Scientist: The target is Holliday junction resolvase RecU from Bacillales, possibly a single domain of it.
Target sequence: MGTLTHNYLTTILCVRGLEGTVRHSNFKNRSYANRGMYLERILEMANTKYRNAGIADIQKLPTPVKIMKVTGSKVEGVRTKGHLVDYLGIYKGVSLIFDAKETKDTRFPLQNIENHQYNLLKSWSEKGAVAFLIVYFAKYDKYFYLPFASLKWAFERAEKGGRKSIAYEEFESCGQEIKSKDGYTLHYLEAI
The binder is a 64-residue minibinder, and it serves as the first template.
Starting binder sequence: NEEREILERMEELEKRLKNSGLRERLEKLMKLFLRSGATDPSDYEHFAEVLQDIQRKAEREERQ

Co-folded model of the target and the binder:
Amino acid sequence: MGTLTHNYLTTILCVRGLEGTVRHSNFKNRSYANRGMYLERILEMANTKYRNAGIADIQKLPTPVKIMKVTGSKVEGVRTKGHLVDYLGIYKGVSLIFDAKETKDTRFPLQNIENHQYNLLKSWSEKGAVAFLIVYFAKYDKYFYLPFASLKWAFERAEKGGRKSIAYEEFESCGQEIKSKDGYTLHYLEAI
Amino acid sequence: NEEREILERMEELEKRLKNSGLRERLEKLMKLFLRSGATDPSDYEHFAEVLQDIQRKAEREERQ
Repeated sequence: MGTLTHNYLTTILCVRGLEGTVRHSNFKNRSYANRGMYLERILEMANTKYRNAGIADIQKLPTPVKIMKVTGSKVEGVRTKGHLVDYLGIYKGVSLIFDAKETKDTRFPLQNIENHQYNLLKSWSEKGAVAFLIVYFAKYDKYFYLPFASLKWAFERAEKGGRKSIAYEEFESCGQEIKSKDGYTLHYLEAI
Repeated sequence: NEEREILERMEELEKRLKNSGLRERLEKLMKLFLRSGATDPSDYEHFAEVLQDIQRKAEREERQ
């Protein structure tokens, strides 16, 4: 089914990368607008390989949209507030729940996590799931696994008047860098 | 006190770690802990959890 609505419609509110994009022969469109789609594609490839190898089943949940028009197989809509995370799965009998995020800065702002996303990660973690973030730092071209426990710590720190972000160095220590490995585009299950 | 206990655990694990990646991560964690000014029980709990994760992963590699 693919995400019929989210990446080619107005959900790319960061619309900057899509302006003037016509599939002409140049490479501009791929280098810009598709950062979120790029991580998403990397994870799709890794998840497919995990599934084919019989190691884990991880599914990307659809982007919530309000459908405005349907013409045959084509759908037009607008983004709605999400009530889900990006991914759910099962690995070695344990439920996985996580979001994939990117940042262009040296810090990951906590405001990039919506309240409903945080609460869902928290709820599943309390029930025994492995909850986490996968974060791409574009400035360093590096991917990190960050367990929910560390995200919780950062939110609690902010509530006490501390920083409202997680530094790159905190990802290096509290999380774990994940890389392409063993044929996986991003072998993130190794961090679990 | 909890700060000292956590530092002792970190130093003990540092002496035993064979994996260079996990050792590097632990060194970064120790630096963060010392610089953070952690004073709350919840801070100590979090750093202890990260330390335990490093130890668990080190043990997993040894069983390989």
Every structure and every binding effect we discuss is a computational prediction, with no experimental measurement behind it. The first step combines Leu34Asp and Ser36Val in the binder's helix 2 with His46Phe and Ala48Ser in helix 3. Only His46 has steady target contacts: it hydrogen-bonds to the target's Ser150 and packs against Ser150, Trp153 and Cys174. Is the set favourable or unfavourable for binding?

Colleague: Unfavourable, and by a large predicted margin, so the template stays. Phe46 still packs on the target's Ser150, Trp153 and Cys174, and adds Ala149, while Val36 gains Trp153. But the pose shifts, and binder Arg25 loses contacts with Ser173 and Cys174. One likely factor is that phenylalanine cannot make histidine's hydrogen bond to Ser150, though four substitutions arrive together.

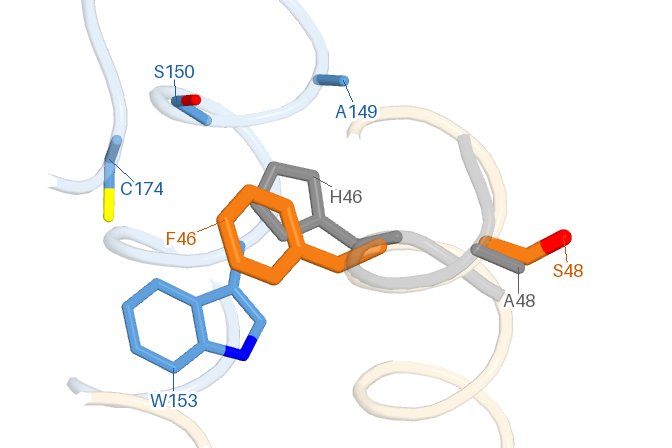
Binder His46Phe and Ala48Ser near target Ala149, Ser150, Trp153 and Cys174, with the old side chains gray, the new ones orange and the target's residues blue; the old binder is laid onto the new pose. Here and below, any dashes link polar atoms that lie close in one sampled model; the text goes by what most predictions agree on, which may be fewer bonds.

Scientist: The next step has Arg25Gln and Leu29Lys in helix 2, with Ser42Gly and Asp43Asn at the start of helix 3. Arg25 hydrogen-bonds to the backbone of the target's Ser173, Cys174 and Gly175 and packs on Ser173, as does Leu29. Ser42 hydrogen-bonds to Lys160, and Asp43 to Trp153. Does this compromise binding relative to the template?

Colleague: Yes, the predictions say it compromises it badly, and the template is unchanged. The model can't place this variant with confidence, so there are no new contacts to interpret. Lys29 puts a charge where a greasy leucine packed, which may hurt, but the other three substitutions also alter contact residues.

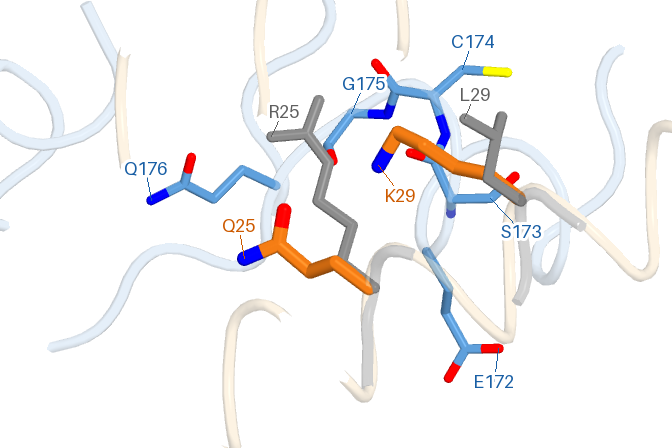
Binder Arg25Gln and Leu29Lys, laid onto the earlier pose, near target Glu172, Ser173, Cys174, Gly175 and Gln176.

Scientist: Staying in helix 2, this step pairs Lys28Glu with Leu29Tyr. Lys28 forms a salt bridge with the target's Glu172 and packs on Glu172 and Ser173; Leu29 packs on Ser173. Should I expect binding to stay intact, or to change?

Colleague: To change, much for the worse, according to the prediction. We keep the same template. Again the pose is too uncertain to give reliable new contacts. The probable problem is charge: Glu28 would set a negative side chain opposite the target's negative Glu172, where a lysine had paired with it. Leu29Tyr may contribute too.

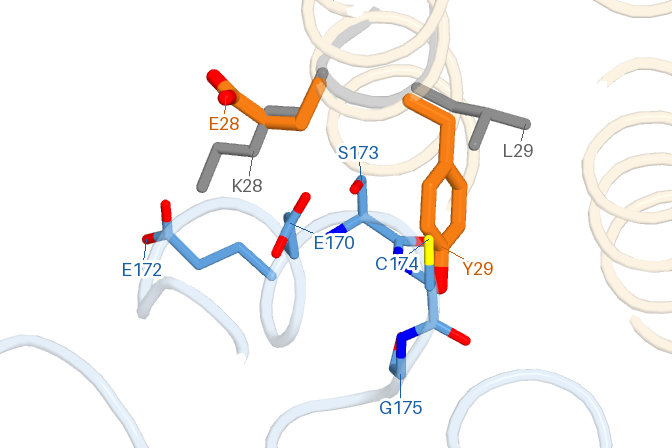
Binder Lys28Glu and Leu29Tyr, laid onto the earlier pose, near target Glu170, Glu172, Ser173, Cys174 and Gly175.

Scientist: Now a gentler-looking set: Leu29Phe in helix 2, and Asp43Glu, Phe47Met and Lys57Arg in helix 3. Leu29 packs on the target's Ser173, Asp43 hydrogen-bonds to Trp153, and Phe47 packs on Trp153. Lys57 hydrogen-bonds to Gln176 and to the backbone of Ala191, and packs on Ala191. How would you characterise the impact on the bound state?

Colleague: The bound state is predicted to be strongly destabilised, so this set is not carried forward. No trustworthy arrangement emerges for the new side chains. Each replacement broadly resembles the original, yet all four sit at contact positions. Small changes in size and shape may add up, but nothing here singles out a culprit.

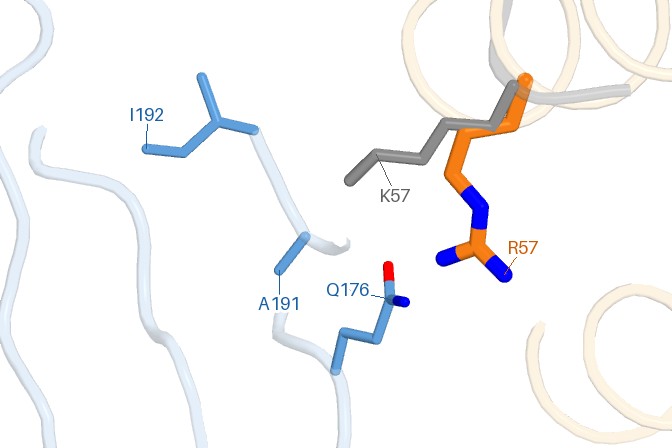
Binder Lys57Arg, laid onto the earlier pose, near target Gln176, Ala191 and Ile192.

Scientist: This step takes Leu34Asp and Ser36Val by themselves, both in helix 2. Neither original residue has a steady target contact. Would the pair disrupt binding to the target?

Colleague: No, it enhances predicted binding, and this version becomes the template. Val36 now packs on the target's Trp153, while Asp34 touches nothing steadily. A nonpolar valine plausibly suits that aromatic surface better than serine, though the two substitutions aren't separated. It also tells us that the trouble in the first step came with His46Phe, Ala48Ser or both.

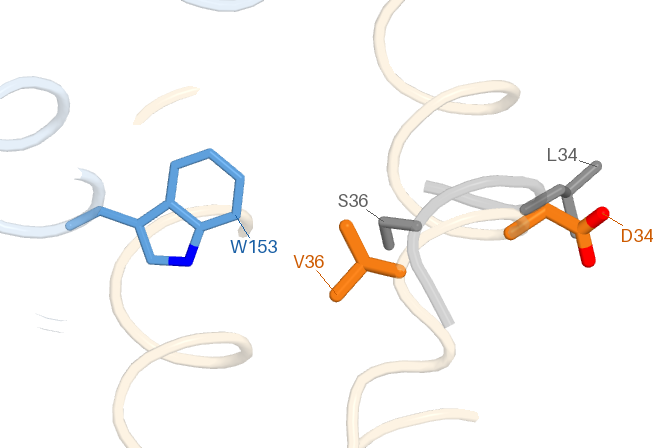
Binder Ser36Val and Leu34Asp near target Trp153.

Scientist: From that template, Arg25Trp comes with Val36Ile, both in helix 2. Arg25 still hydrogen-bonds to the backbone of the target's Ser173, Cys174 and Gly175 and packs on Ser173; Val36 packs on Trp153. What is the binding outcome?

Colleague: Severely impaired binding, as predicted, and the template holds. The variant has no reliably modelled pose. Tryptophan is bulky and lacks arginine's charge and its capacity for several hydrogen bonds, so it is a doubtful stand-in at position 25. Val36Ile can't be excluded as a contributor.

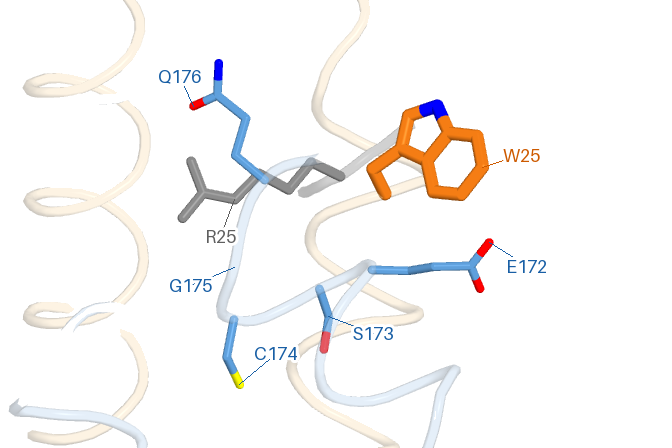
Binder Arg25Trp, laid onto the earlier pose, near target Glu172, Ser173, Cys174, Gly175 and Gln176.

Scientist: Suppose position 25 is made small instead: Arg25Ala, again with Val36Ile. The old contacts are the same, Arg25 on the Ser173 to Gly175 stretch and Val36 on Trp153. Favourable or unfavourable?

Colleague: Unfavourable, again by a wide predicted margin, and the template doesn't move. The modelling gives no dependable contacts. Alanine's side chain can't hydrogen-bond at all, so the link to the target's backbone would be gone. Since Val36Ile is present both times, these two steps don't isolate Arg25.

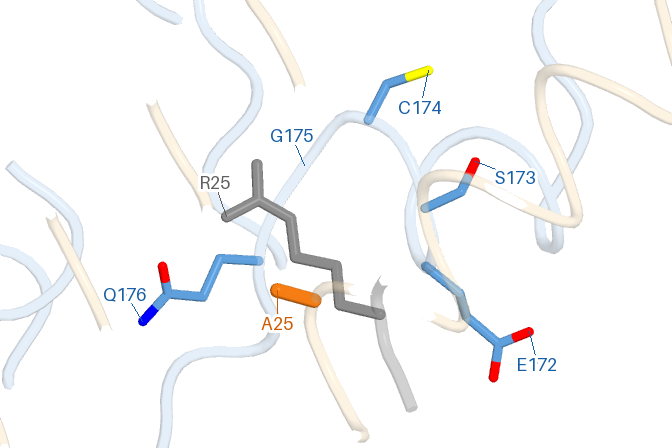
Binder Arg25Ala, laid onto the earlier pose, near target Glu172, Ser173, Cys174, Gly175 and Gln176.

Scientist: Here is a version without Val36Ile: Arg25Tyr in helix 2, with Arg60Gly towards the end of helix 3. Arg25 has the contacts we've described, and Arg60 hydrogen-bonds to the backbone of the target's Glu190 and Ile192. Does this compromise binding relative to the template?

Colleague: Yes, the predicted loss is large, and the template remains. No pose is firm enough to read. Glycine has no side chain to reach Glu190 and Ile192, and tyrosine lacks arginine's charge, so both ends of the contact surface probably suffer. Their shares can't be divided.

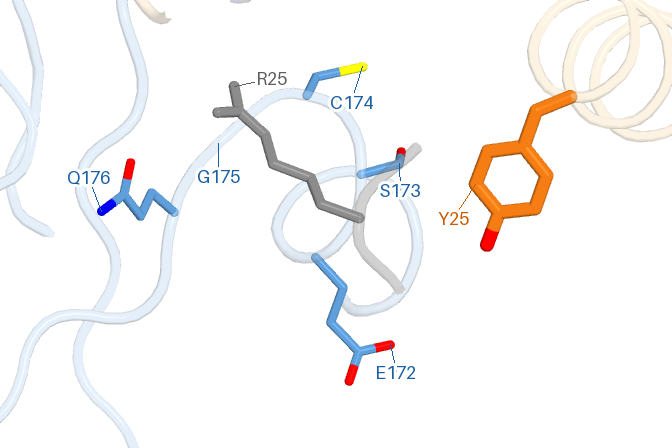
Binder Arg25Tyr, laid onto the earlier pose, near target Glu172, Ser173, Cys174, Gly175 and Gln176.

Scientist: This step changes two loop residues, Asn1Ser and Asp40Ser. Asn1 has no steady target contact, whereas Asp40 forms a salt bridge with the target's Lys160. Does binding stay intact, or change?

Colleague: It changes, much for the worse in the prediction, so Asp40 stays in the template. Ser40 makes only slight contact with Lys160. Binder Ser42 switches its hydrogen bond from Lys160 to Glu156, Glu45 gains a salt bridge with Lys152, and Leu29 and Leu32 lose their packing on Ser173 and Glu170. The likely reason is that uncharged serine can't replace aspartate's pairing with lysine.

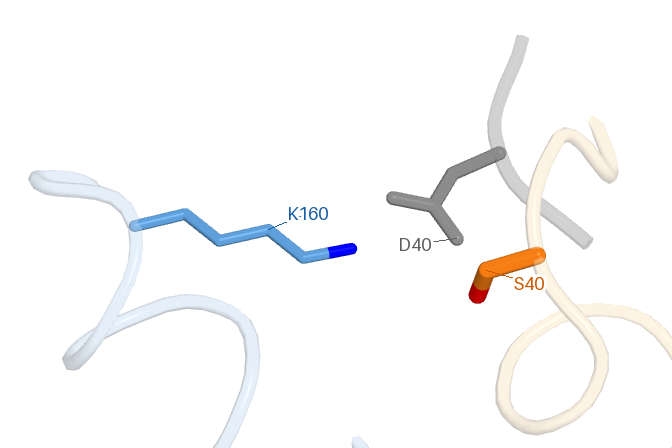
Binder Asp40Ser near target Lys160.

Scientist: Next come Leu7Arg in helix 1 and Glu49Met in helix 3. Leu7 has no steady target contact, and Glu49 only grazes the target's Ala149. How is the bound state affected?

Colleague: It is predicted to be stabilised, and this design becomes the template. Met49 now packs on Ala149, while Arg7 remains clear of the target. A nonpolar methionine should suit alanine better than a charged glutamate does, although Leu7Arg might also play a part.

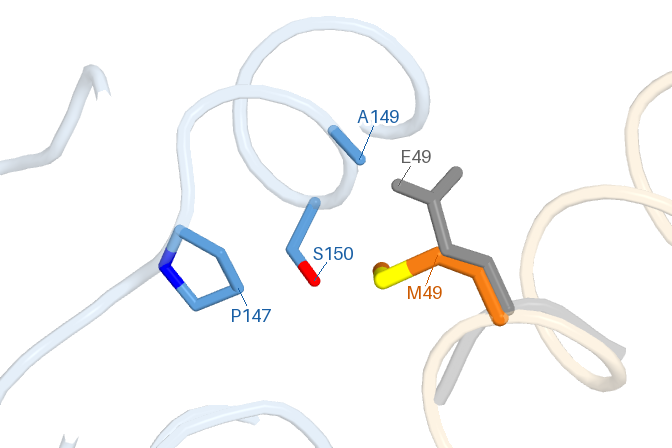
Binder Glu49Met near target Pro147, Ala149 and Ser150.

Scientist: Four helix 3 positions change now: His46Tyr, Met49Ile, Lys57His and Arg60Glu. His46 contacts the target's Ser150, Trp153 and Cys174, and Met49 packs on Ala149. Lys57 reaches Gln176 and Ala191, and Arg60 the backbone of Glu190 and Ile192. Would this disrupt binding?

Colleague: Yes, binding is predicted to be heavily disrupted, and the template survives. The new contacts can't be assigned with confidence. Arg60Glu reverses the charge at a position that was hydrogen-bonding to the target, a plausible source of harm, but three other contact residues change with it.

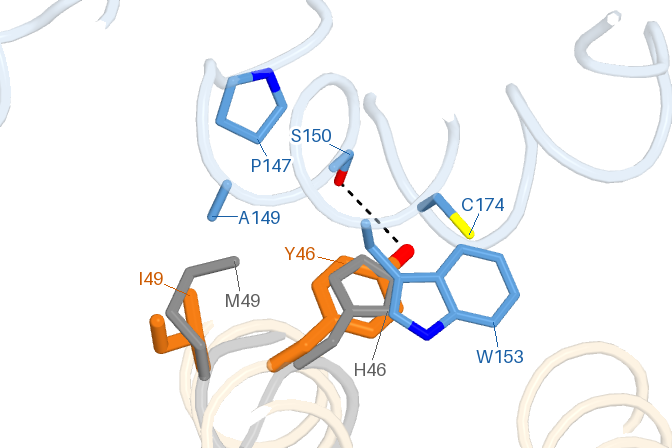
Binder His46Tyr and Met49Ile near target Pro147, Ala149, Ser150, Trp153 and Cys174.

Scientist: This step has Leu29His in helix 2, and Asp53Ser, Arg56Phe and Lys57Arg in helix 3. Leu29 packs on the target's Ser173, Arg56 lightly touches Ile192, and Lys57 holds Gln176 and Ala191. Asp53 has no steady contact. What is the binding outcome?

Colleague: Greatly impaired binding, by prediction, with the template kept. The variant's placement is too uncertain for contact-by-contact reading. Polar histidine is probably a poorer packing residue than leucine at position 29. Lys57Arg has now appeared in two losing sets, but never alone.

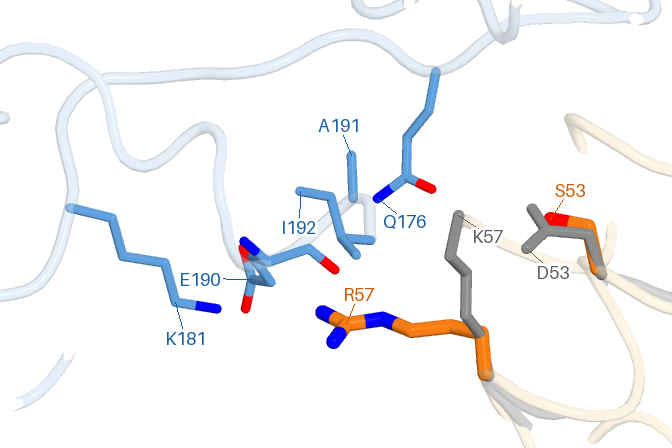
Binder Lys57Arg and Asp53Ser, laid onto the earlier pose, near target Gln176, Lys181, Glu190, Ala191 and Ile192.

Scientist: Away from the main contacts, Lys15Pro in helix 1 is paired with Gly21Glu at the start of helix 2. Neither original residue steadily touches the target. Favourable or unfavourable?

Colleague: Neither; it looks neutral in the predictions, and the template is left as it was. Glu21 does gain a salt bridge with the target's Lys179, a sensible pairing of opposite charges, while Pro15 makes no contact. The contacts don't show why the new bridge brings no overall gain.

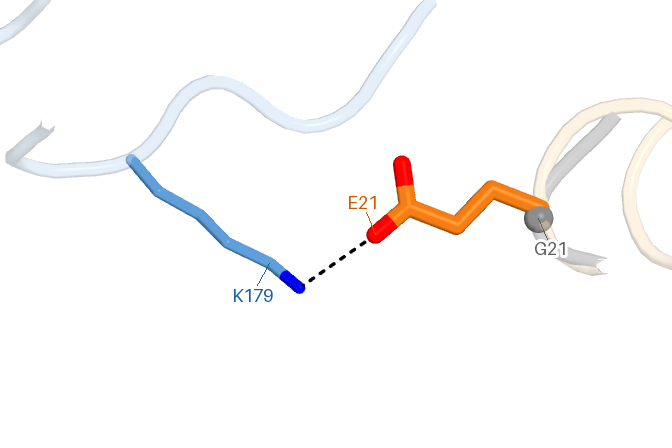
Binder Gly21Glu near target Lys179.

Scientist: The next set is Leu29Met in helix 2, with Asp43Glu, Val50Trp and Arg56His in helix 3. Leu29 packs on the target's Ser173, Asp43 hydrogen-bonds to Trp153, Val50 packs on Cys174, and Arg56 brushes Ile192. Does it compromise binding relative to the template?

Colleague: Yes, severely, on the predicted ranking, and the template stands. No confident arrangement is available. Tryptophan is far larger than valine, so crowding around Cys174 is a reasonable suspicion, but the other three substitutions keep it from being more than that.

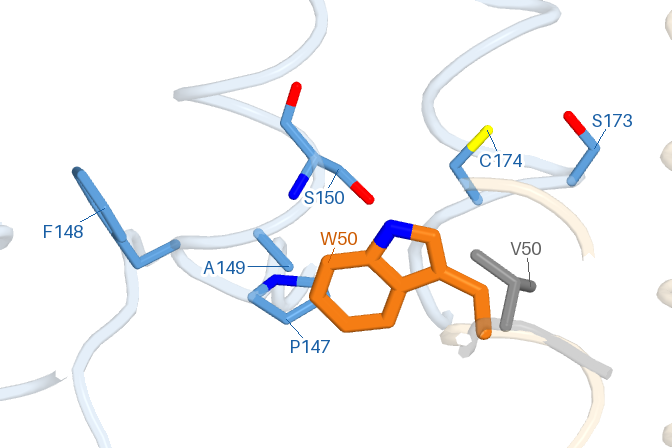
Binder Val50Trp, laid onto the earlier pose, near target Pro147, Phe148, Ala149, Ser150, Ser173 and Cys174.

Scientist: Lys28Tyr in helix 2 now joins His46Arg in helix 3. Lys28 has its salt bridge with the target's Glu172 and packs on Glu172 and Ser173. His46 hydrogen-bonds to Ser150 and packs on Ser150, Trp153 and Cys174. Does binding stay intact?

Colleague: No, it changes sharply for the worse in the prediction. The template keeps both original residues. The new side chains can't be placed reliably. Tyrosine has no positive charge to pair with Glu172, which probably costs something, and the larger, charged Arg46 may add to it.

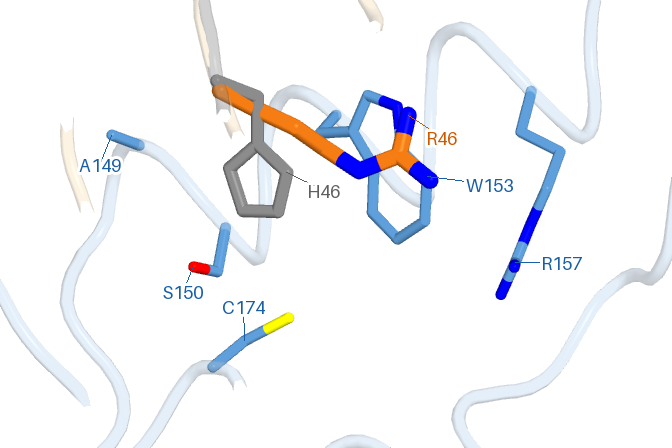
Binder His46Arg, laid onto the earlier pose, near target Ala149, Ser150, Trp153, Arg157 and Cys174.

Scientist: Lys15Pro and Gly21Glu return, now with Glu14Leu in helix 1 and Asp43Trp in helix 3. Of the four original residues, only Asp43 has a steady contact, its hydrogen bond to the target's Trp153. What happens to the bound state?

Colleague: It is predicted to be stabilised, and all four substitutions enter the template. Trp43 packs on the target's Trp153 and Arg157, Glu21 pairs with Lys179 again, and Val36 loses its contact with Trp153. Because Lys15Pro with Gly21Glu looked neutral, the gain probably depends on Asp43Trp, Glu14Leu or both. Tryptophan's broad aromatic surface is a plausible contributor.

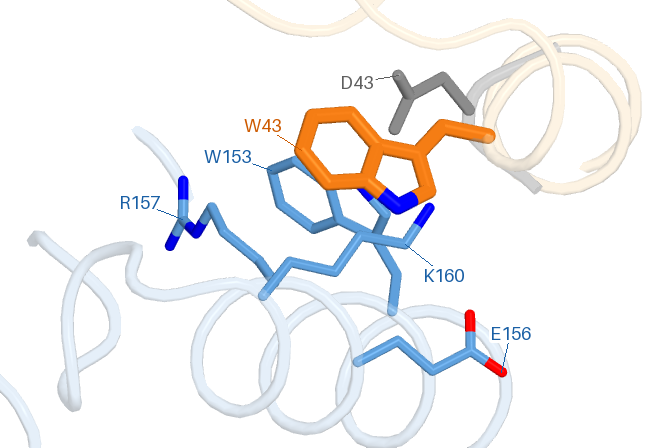
Binder Asp43Trp near target Trp153, Glu156, Arg157 and Lys160.

Scientist: From this template, Asn19Asp in the loop after helix 1 is combined with Arg35Ala in helix 2. Neither original residue steadily touches the target. Would the pair disrupt binding?

Colleague: Yes, a large disruption is predicted, so neither is adopted. Asp19 and Ala35 make no steady target contact either, and the contacts don't explain the loss. An effect on the binder's own fold is possible, but that is only a guess.

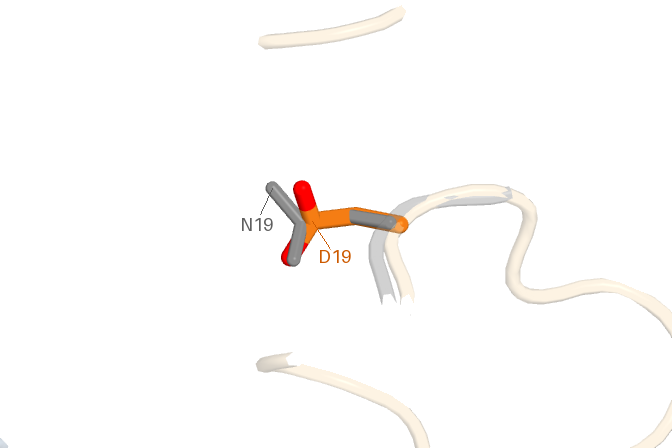
Binder Asn19Asp, with no target residue close enough to be drawn.

Scientist: And Arg35Ala with Glu5Ala, in helix 1, instead? Glu5 is also away from the target. What is the binding outcome?

Colleague: Badly impaired binding, as predicted, and the template is retained. Neither alanine contacts the target, so the interface again offers no explanation. Arg35Ala is common to both failures, which makes it a suspect, but it is never tested alone.

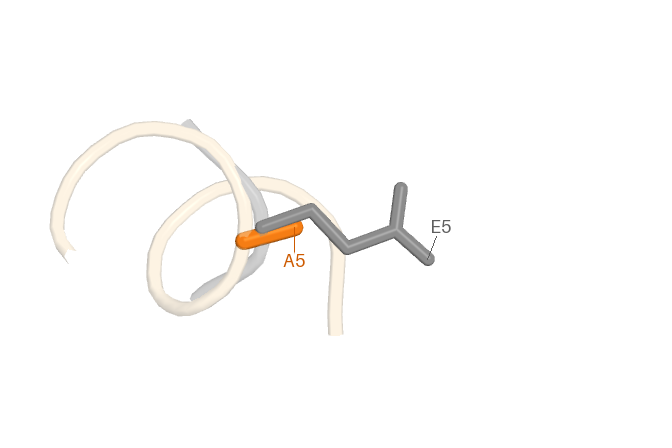
Binder Glu5Ala, with no target residue close enough to be drawn.

Scientist: Which design is the overall best, then?

Colleague: The template from the Asp43Trp step, predicted to be far better than the starting design. It carries Leu7Arg, Glu14Leu, Lys15Pro, Gly21Glu, Leu34Asp, Ser36Val, Asp43Trp and Glu49Met.
Final binder sequence: NEEREIRERMEELLPRLKNSELRERLEKLMKLFDRVGATDPSWYEHFAMVLQDIQRKAEREERQ

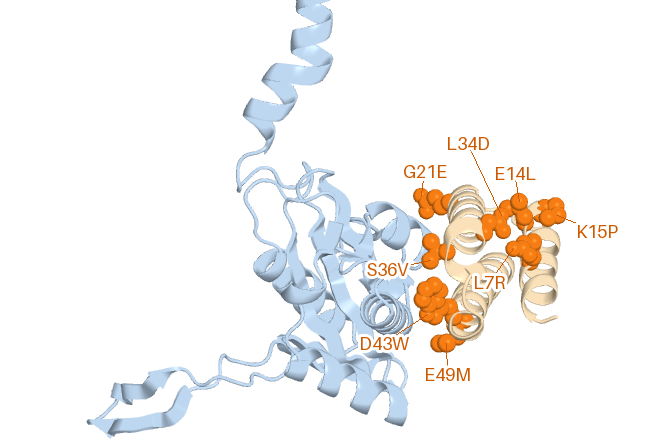
The whole final complex, with the target pale blue, the binder pale orange and the side chains that differ from the start shown as orange spheres.

Scientist: So what does this target want from a binder?

Colleague: The predictions favor charge and hydrogen bonding at the edges, with close packing between. In the binder, that means keeping Arg25 for the target's 173–175 backbone, Lys28 for Glu172, Asp40 for Lys160, and Lys57 and Arg60 for the chain end around Glu190 to Ile192. Every set that replaces one of them does much worse, though always in company.

For packing, they favor leucine at 29, histidine at 46, and nonpolar residues at 47, 49 and 50. Position 43 can take tryptophan against Trp153 and Arg157, while the sets with asparagine or glutamate there fail. Valine at 36 arrives with a gain, even though its contact is later lost.

Avoid reversing charge at 28 or 60, and be wary of bulk at 50. Treat Arg35 cautiously too: a residue needn't touch the target to matter in these predictions.